Single-residue changes in a minibinder against a ribosomal subunit interface protein

The binder covered a β-sheet face and neighbouring loops of the target, a ribosomal subunit interface protein from Actinomycetota. This surface ran from a stretch rich in arginine and histidine, across a group of acidic side chains, to a small nonpolar patch. All structures and binding changes described here were predicted by computation rather than observed.

Target sequence: MEVRVHARHVAVPPELRAMAEQKLEAIARLLPPDATADVEFSEERNPRIAASHIAEITIIVRGKVIRARAAESEFRDAMIHAVRNVRQEASDLHHRRRAHPHRGLKTA

Starting binder, 69 residues in three helices: MSEELRELERIDDELIEELKARHARIGSRRAQRRYIRFLRRMEDRAQRRGDERMAYVYGKTVKEILISQ

Computed backbone of the complex, before any changes:
Amino acid sequence: MEVRVHARHVAVPPELRAMAEQKLEAIARLLPPDATADVEFSEERNPRIAASHIAEITIIVRGKVIRARAAESEFRDAMIHAVRNVRQEASDLHHRRRAHPHRGLKTA
Amino acid sequence: MSEELRELERIDDELIEELKARHARIGSRRAQRRYIRFLRRMEDRAQRRGDERMAYVYGKTVKEILISQ
Repeated sequence: MEVRVHARHVAVPPELRAMAEQKLEAIARLLPPDATADVEFSEERNPRIAASHIAEITIIVRGKVIRARAAESEFRDAMIHAVRNVRQEASDLHHRRRAHPHRGLKTA
Repeated sequence: MSEELRELERIDDELIEELKARHARIGSRRAQRRYIRFLRRMEDRAQRRGDERMAYVYGKTVKEILISQ
């Protein structure tokens, strides 16, 4: 999976870029090999908003878009939250492809 | 002061829309794919030069094209 990291008029430290790439590569096994991922870091400009650090993740697979956005007081936290959400969606997609019927409880 | 950042953001957004419109005017899928590869090369070059703004512009352009397909 190709992973790209962008920043909209904000500084993103190299270690944060590396962490985003690493976490998204860990998700790649839940996705078709042609999936692409984009991480966008931006900042809320209103100084009254404490959760000013924004991370948005977009994963594009054939015919489907998986997106999550988080805003926190630090980019690391925003990125972690957004990754958790897209991981959940990727996991759901993966399980639908492998459809495993649930059996009812045996007790009664 | 934050008005300057808003103006820069508007300029970036206009540039993104122009690049998307150029892609849309290309009459063949092969040439469109070649244009996307060109935008990716420009993004990579901008990243290597530390030009975060242009890396964002090219990368956002490609992302929006791919979402629309």

Each candidate carried one change to the parent sequence, meaning the best design up to that point.

The first candidate carried Gly59→Ser in binder helix 3, where the glycine had only grazed target His6. Binding was predicted to go down, and glycine was kept. The serine lay against target His6 and hydrogen-bonded to both it and target Asp38. The loss despite these bonds suggested that there was little room for a side chain.

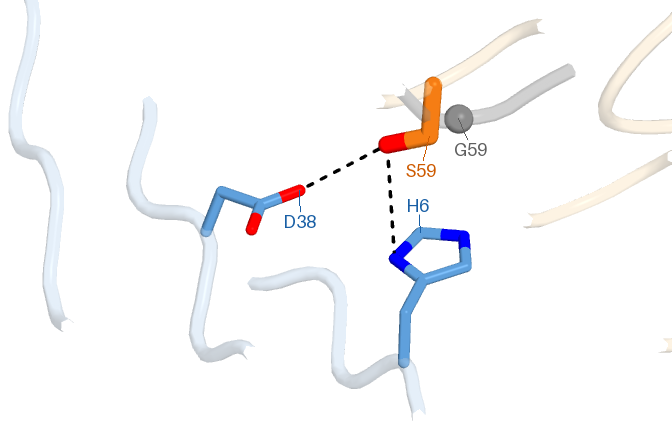
Binder Gly59→Ser, with the old residue in gray, the new one in orange and target His6 and Asp38 in blue. Only one of the repeated predictions is pictured each time, with dashes for its possible hydrogen bonds; the text goes by what most predictions agree on, which may be fewer bonds.

Lys63→Arg replaced a helix 3 lysine that rested on target Asp38 and Thr58, formed salt bridges with Asp38 and Glu40, and lay near the target's Arg67. The change was a predicted loss for binding and was dropped. Arginine kept the packing and both bridges. Among other shifts, target Asp38 gained a bridge to binder Arg40 but also a like-charged neighbour in binder Glu43, so the contacts gave no clear explanation.

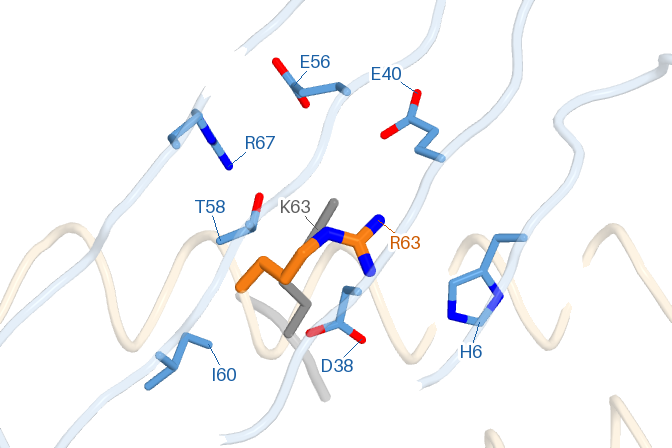
Binder Lys63→Arg, shown with target residues including Asp38, Glu40, Thr58 and Arg67.

In helix 1, Glu9→Met replaced a glutamate that formed a salt bridge with target Arg45 and met target Arg8 through packing and a backbone hydrogen bond. So changed, the binder was expected to bind more strongly, and it became the parent sequence. Methionine gave up the bridge, kept both Arg8 contacts and also lay against target His9, while binder Lys63 gained a bridge to target Glu56. A flexible nonpolar chain may have suited this spot by covering more of the histidine ring.

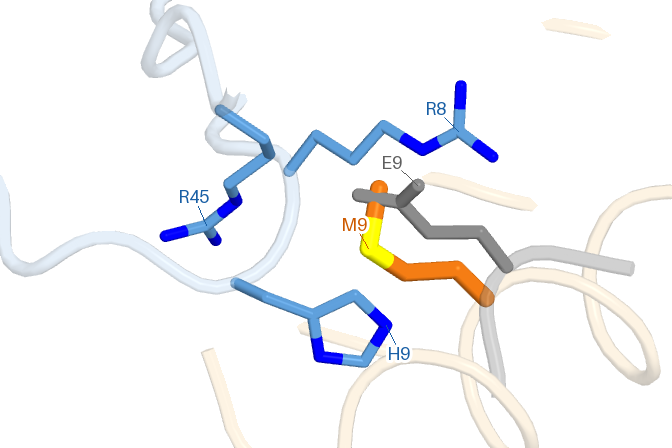
Binder Glu9→Met beside target Arg8, His9 and Arg45.

Gly59→Val returned to the binder glycine that skimmed target His6. The variant was predicted to be far less able to bind and was discarded. No reliable bound arrangement emerged, so new contacts could not be assigned. Together with the serine result, this suggested a close approach to the sheet that a branched side chain would obstruct more severely.

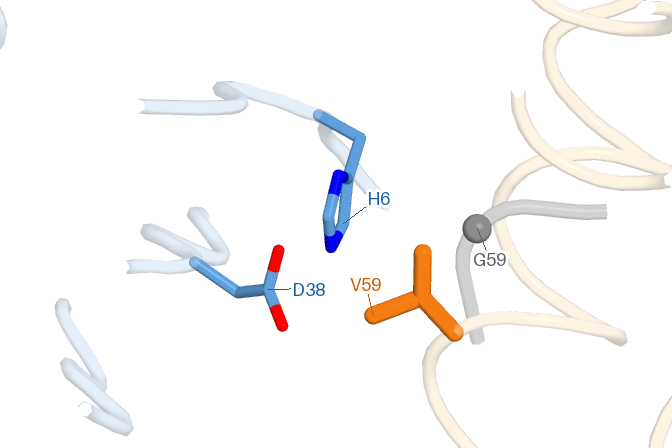
Binder Gly59→Val beside target His6 and Asp38.

Asp12→Glu lengthened a helix 1 side chain that hydrogen-bonded to target His9. With it in place, predicted binding rose, and the change joined Met9 in the parent sequence. Glutamate kept the hydrogen bond, added packing against His9 and formed a salt bridge with target Arg8. Binder Leu8 also came into contact with target His9. The extra methylene probably let the acid reach the arginine without leaving the histidine.

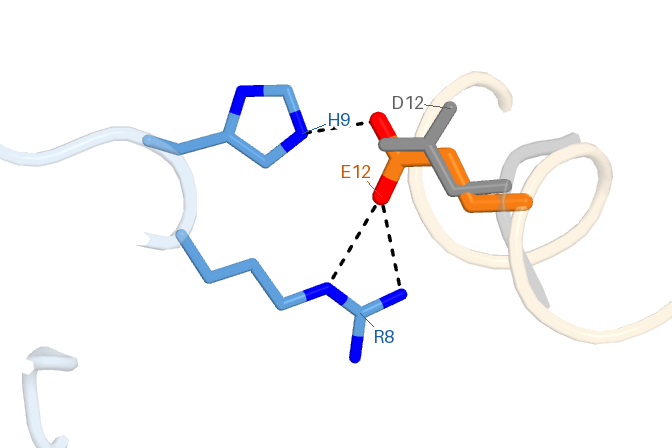
Binder Asp12→Glu beside target Arg8 and His9.

Glu64→Leu altered a helix 3 residue that had no lasting contact with the target. In the model, it left the binder much worse at binding, and it was not kept. Leucine lay against target Arg67, and the binder sat differently on the target. A new nonpolar side chain, or the loss of a negative charge, may have favored this other placement.

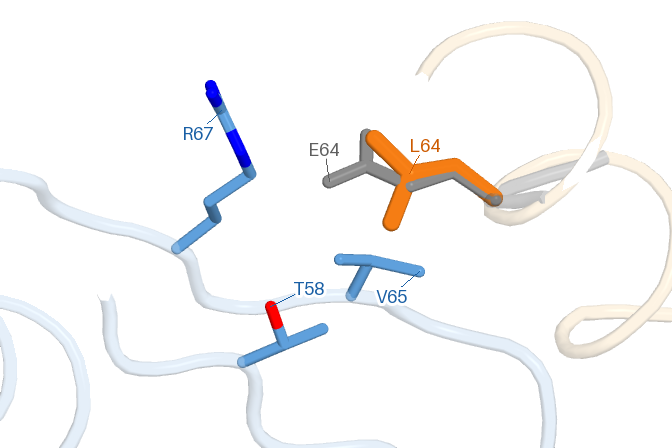
Binder Glu64→Leu near target Thr58, Val65 and Arg67, with the old binder laid onto the new pose.

Glu52→Ile removed a helix 3 glutamate that formed a salt bridge with target Arg17. The prediction for binding was flat, and the parent sequence stood. Isoleucine only brushed target Ala7, and binder Ala55 lost its backbone hydrogen bond to target His6. The bridge apparently contributed little, as is common for ion pairs exposed to water.

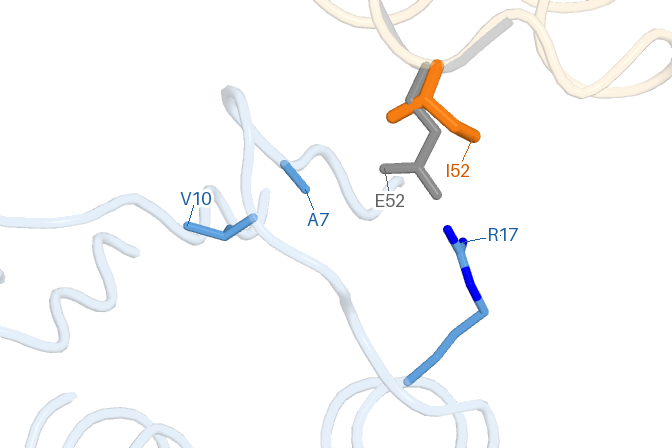
Binder Glu52→Ile near target Ala7, Val10 and Arg17.

Near the end of helix 3, Leu66→Phe enlarged a residue that rested on target Ile60. The change was computed to be binding-neutral and was set aside. The ring touched target Ile60 and Gly63, but polar contacts shifted elsewhere: binder Gln47 and Ala55 lost hydrogen bonds, and target Asp38 paired with binder Arg40 in place of binder Lys63. These shifts may have offset any benefit of the added packing.

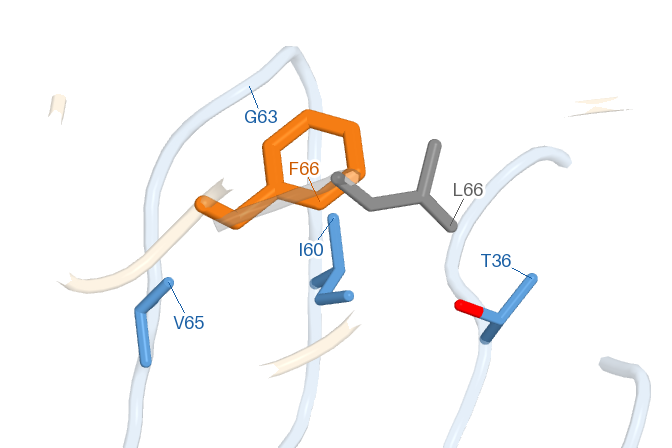
Binder Leu66→Phe near target Thr36, Ile60, Gly63 and Val65.

Leu5→Ile reshaped a helix 1 side chain lying against target His9 and Arg45. This binder was expected to bind about as strongly as the parent sequence, so leucine stayed. Isoleucine retained only the His9 contact, which suggested that packing against Arg45 from this position mattered little.

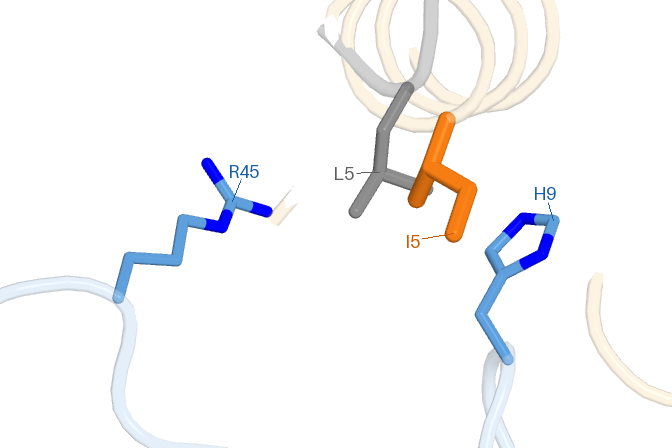
Binder Leu5→Ile beside target His9 and Arg45.

Ala55→Ser added a hydroxyl to a helix 3 residue that shared a backbone hydrogen bond with target His6. The variant was predicted to be about equally able to bind and was not carried forward. Serine preserved that bond and made a second to the same histidine. The new bond may only have repaid the cost of taking the hydroxyl out of water.

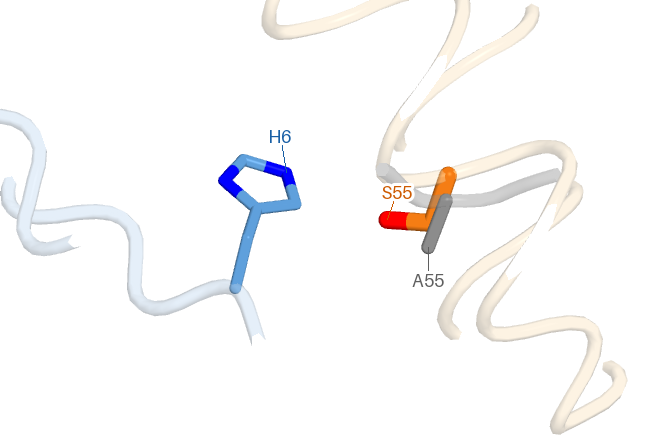
Binder Ala55→Ser beside target His6.

In helix 2, Glu43→Asp shortened an acid that lay against target Arg4, formed a salt bridge with it and hydrogen-bonded to target His6. With aspartate in place, modelled binding rose, and the change entered the parent sequence. Aspartate lost the Arg4 contacts but kept the bond to His6 and packed against it, while binder Arg40 gained a hydrogen bond to target Thr36. The shorter chain probably fitted better beside the histidine, and binder Asp44 still paired with target Arg4.

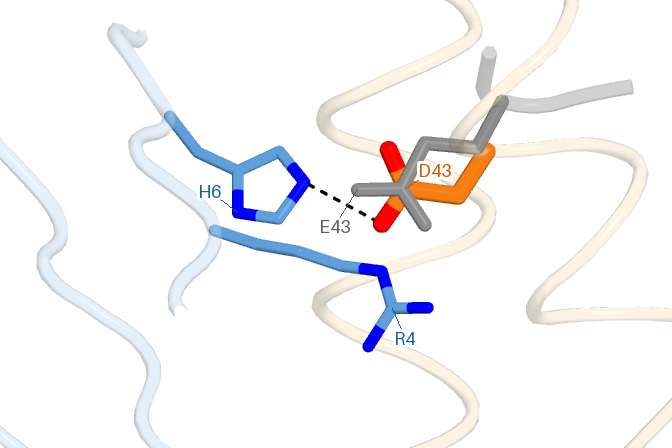
Binder Glu43→Asp beside target Arg4 and His6.

Ile67→Leu moved the branch point of a helix 3 side chain that covered target Thr58, Val65 and Arg67. In the model, the binder appeared no better or worse at binding, and isoleucine was retained. Leucine touched only target Val65. The reduced packing did not explain the level result, unless that valine was the contact that mattered most.

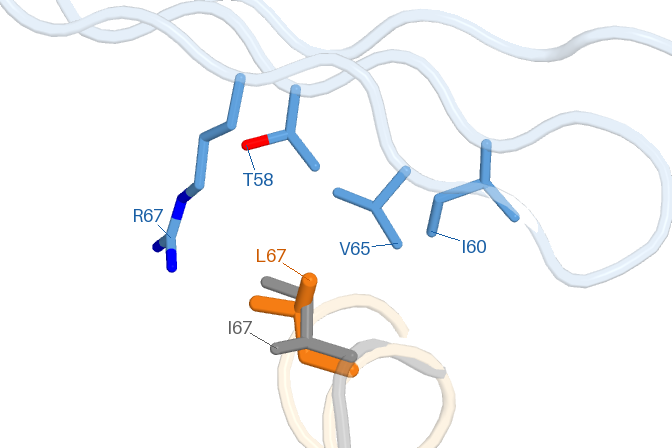
Binder Ile67→Leu near target Thr58, Ile60, Val65 and Arg67.

Glu12→Lys reversed the charge of the helix 1 residue that engaged target Arg8 and His9. Binding was predicted to go down sharply, and glutamate stayed. Lysine kept the His9 contacts but lost the salt bridge. Binder Met9 also lost both contacts with target Arg8, and binder Arg53 came off target His9. Repulsion from the arginine probably disturbed this region, consistent with both acids having fared better here.

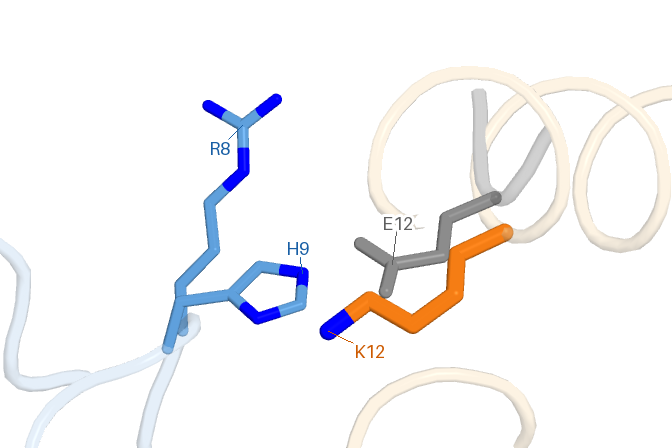
Binder Glu12→Lys beside target Arg8 and His9.

Leu66→Asp put an acid in place of the binder leucine resting on target Ile60. The change was neutral for predicted binding and was not adopted. Aspartate still touched Ile60, although binder Arg40 lost its hydrogen bond to target Thr36. With leucine, phenylalanine and aspartate all tolerated, this position seemed to contribute little.

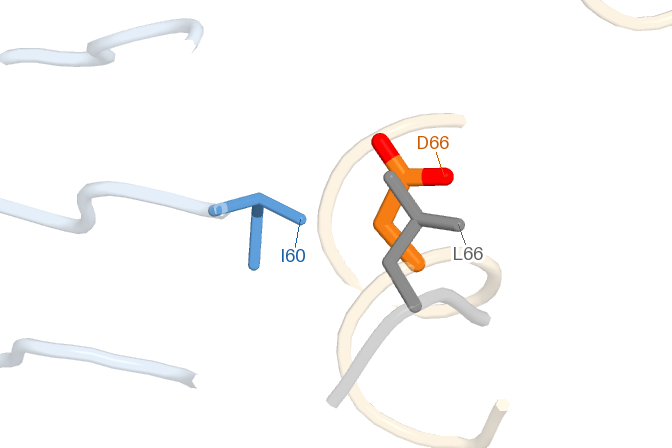
Binder Leu66→Asp beside target Ile60.

Glu52→Lys reversed the charge of a binder glutamate that, in the current parent sequence, made only glancing contact with target Ala7, Val10 and Arg17. The candidate was expected to bind about as strongly, and glutamate remained. Lysine just grazed target Ala7. As with isoleucine, the result pointed to a peripheral position where charge mattered little.

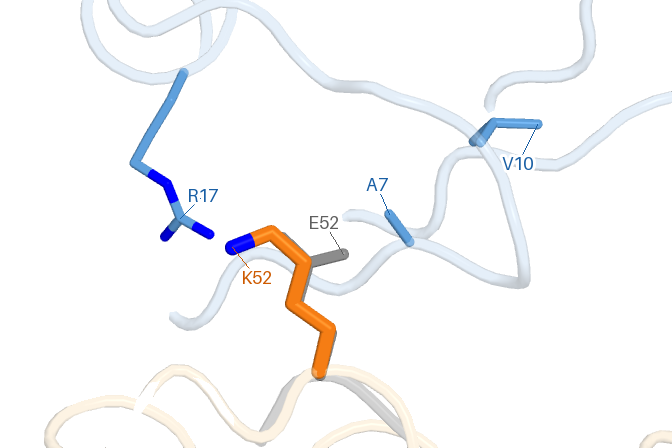
Binder Glu52→Lys near target Ala7, Val10 and Arg17.

Arg53→Lys exchanged a helix 3 arginine that leaned on target His9. The variant was predicted to be about as able to bind as the parent sequence, which was left unchanged. Lysine made no persistent target contact. The arginine's packing may have been dispensable because several helix 1 residues already surrounded that histidine.

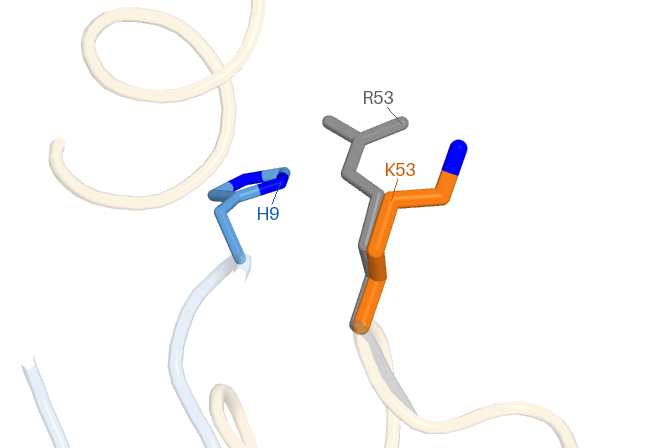
Binder Arg53→Lys near target His9.

The best design overall was Glu9→Met/Asp12→Glu/Glu43→Asp. It was predicted to bind far better than the starting binder, and its interface was modelled with confidence.

Final sequence: MSEELRELMRIEDELIEELKARHARIGSRRAQRRYIRFLRRMDDRAQRRGDERMAYVYGKTVKEILISQ

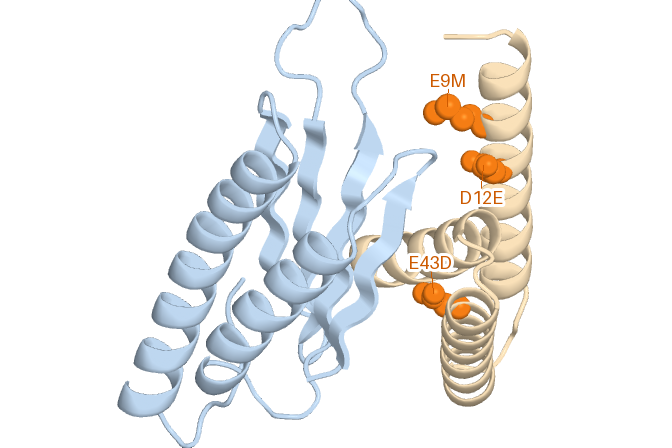
The final complex, with the target in pale blue, the binder in pale orange and the side chains of binder Met9, Glu12 and Asp43 as orange spheres.

The predictions favored a close fit around the target's His6, Arg8 and His9. On the binder, this meant a flexible nonpolar methionine at position 9, an acid at 12 long enough to reach both target Arg8 and His9, and a short acid at 43 against target His6. Binder Asp13 and Asp44 paired with target arginines, Tyr56 lay on target Arg8 and Glu40, binder Lys60 and Lys63 met the acidic group, and binder Ile67 reached the nonpolar patch. Of these supporting positions only 63 and 67 were varied, with lysine preferred to arginine at 63 and either isoleucine or leucine serving at 67.

The predictions disfavored replacing binder Gly59, especially with valine, as well as lysine at position 12 and leucine in place of Glu64. Binder positions 5, 52, 53, 55 and 66 tolerated the changes tried without gaining from them. Side-chain size and placement appeared to matter more than simply adding polar bonds, since two of the three retained changes gave up a salt bridge at the altered position.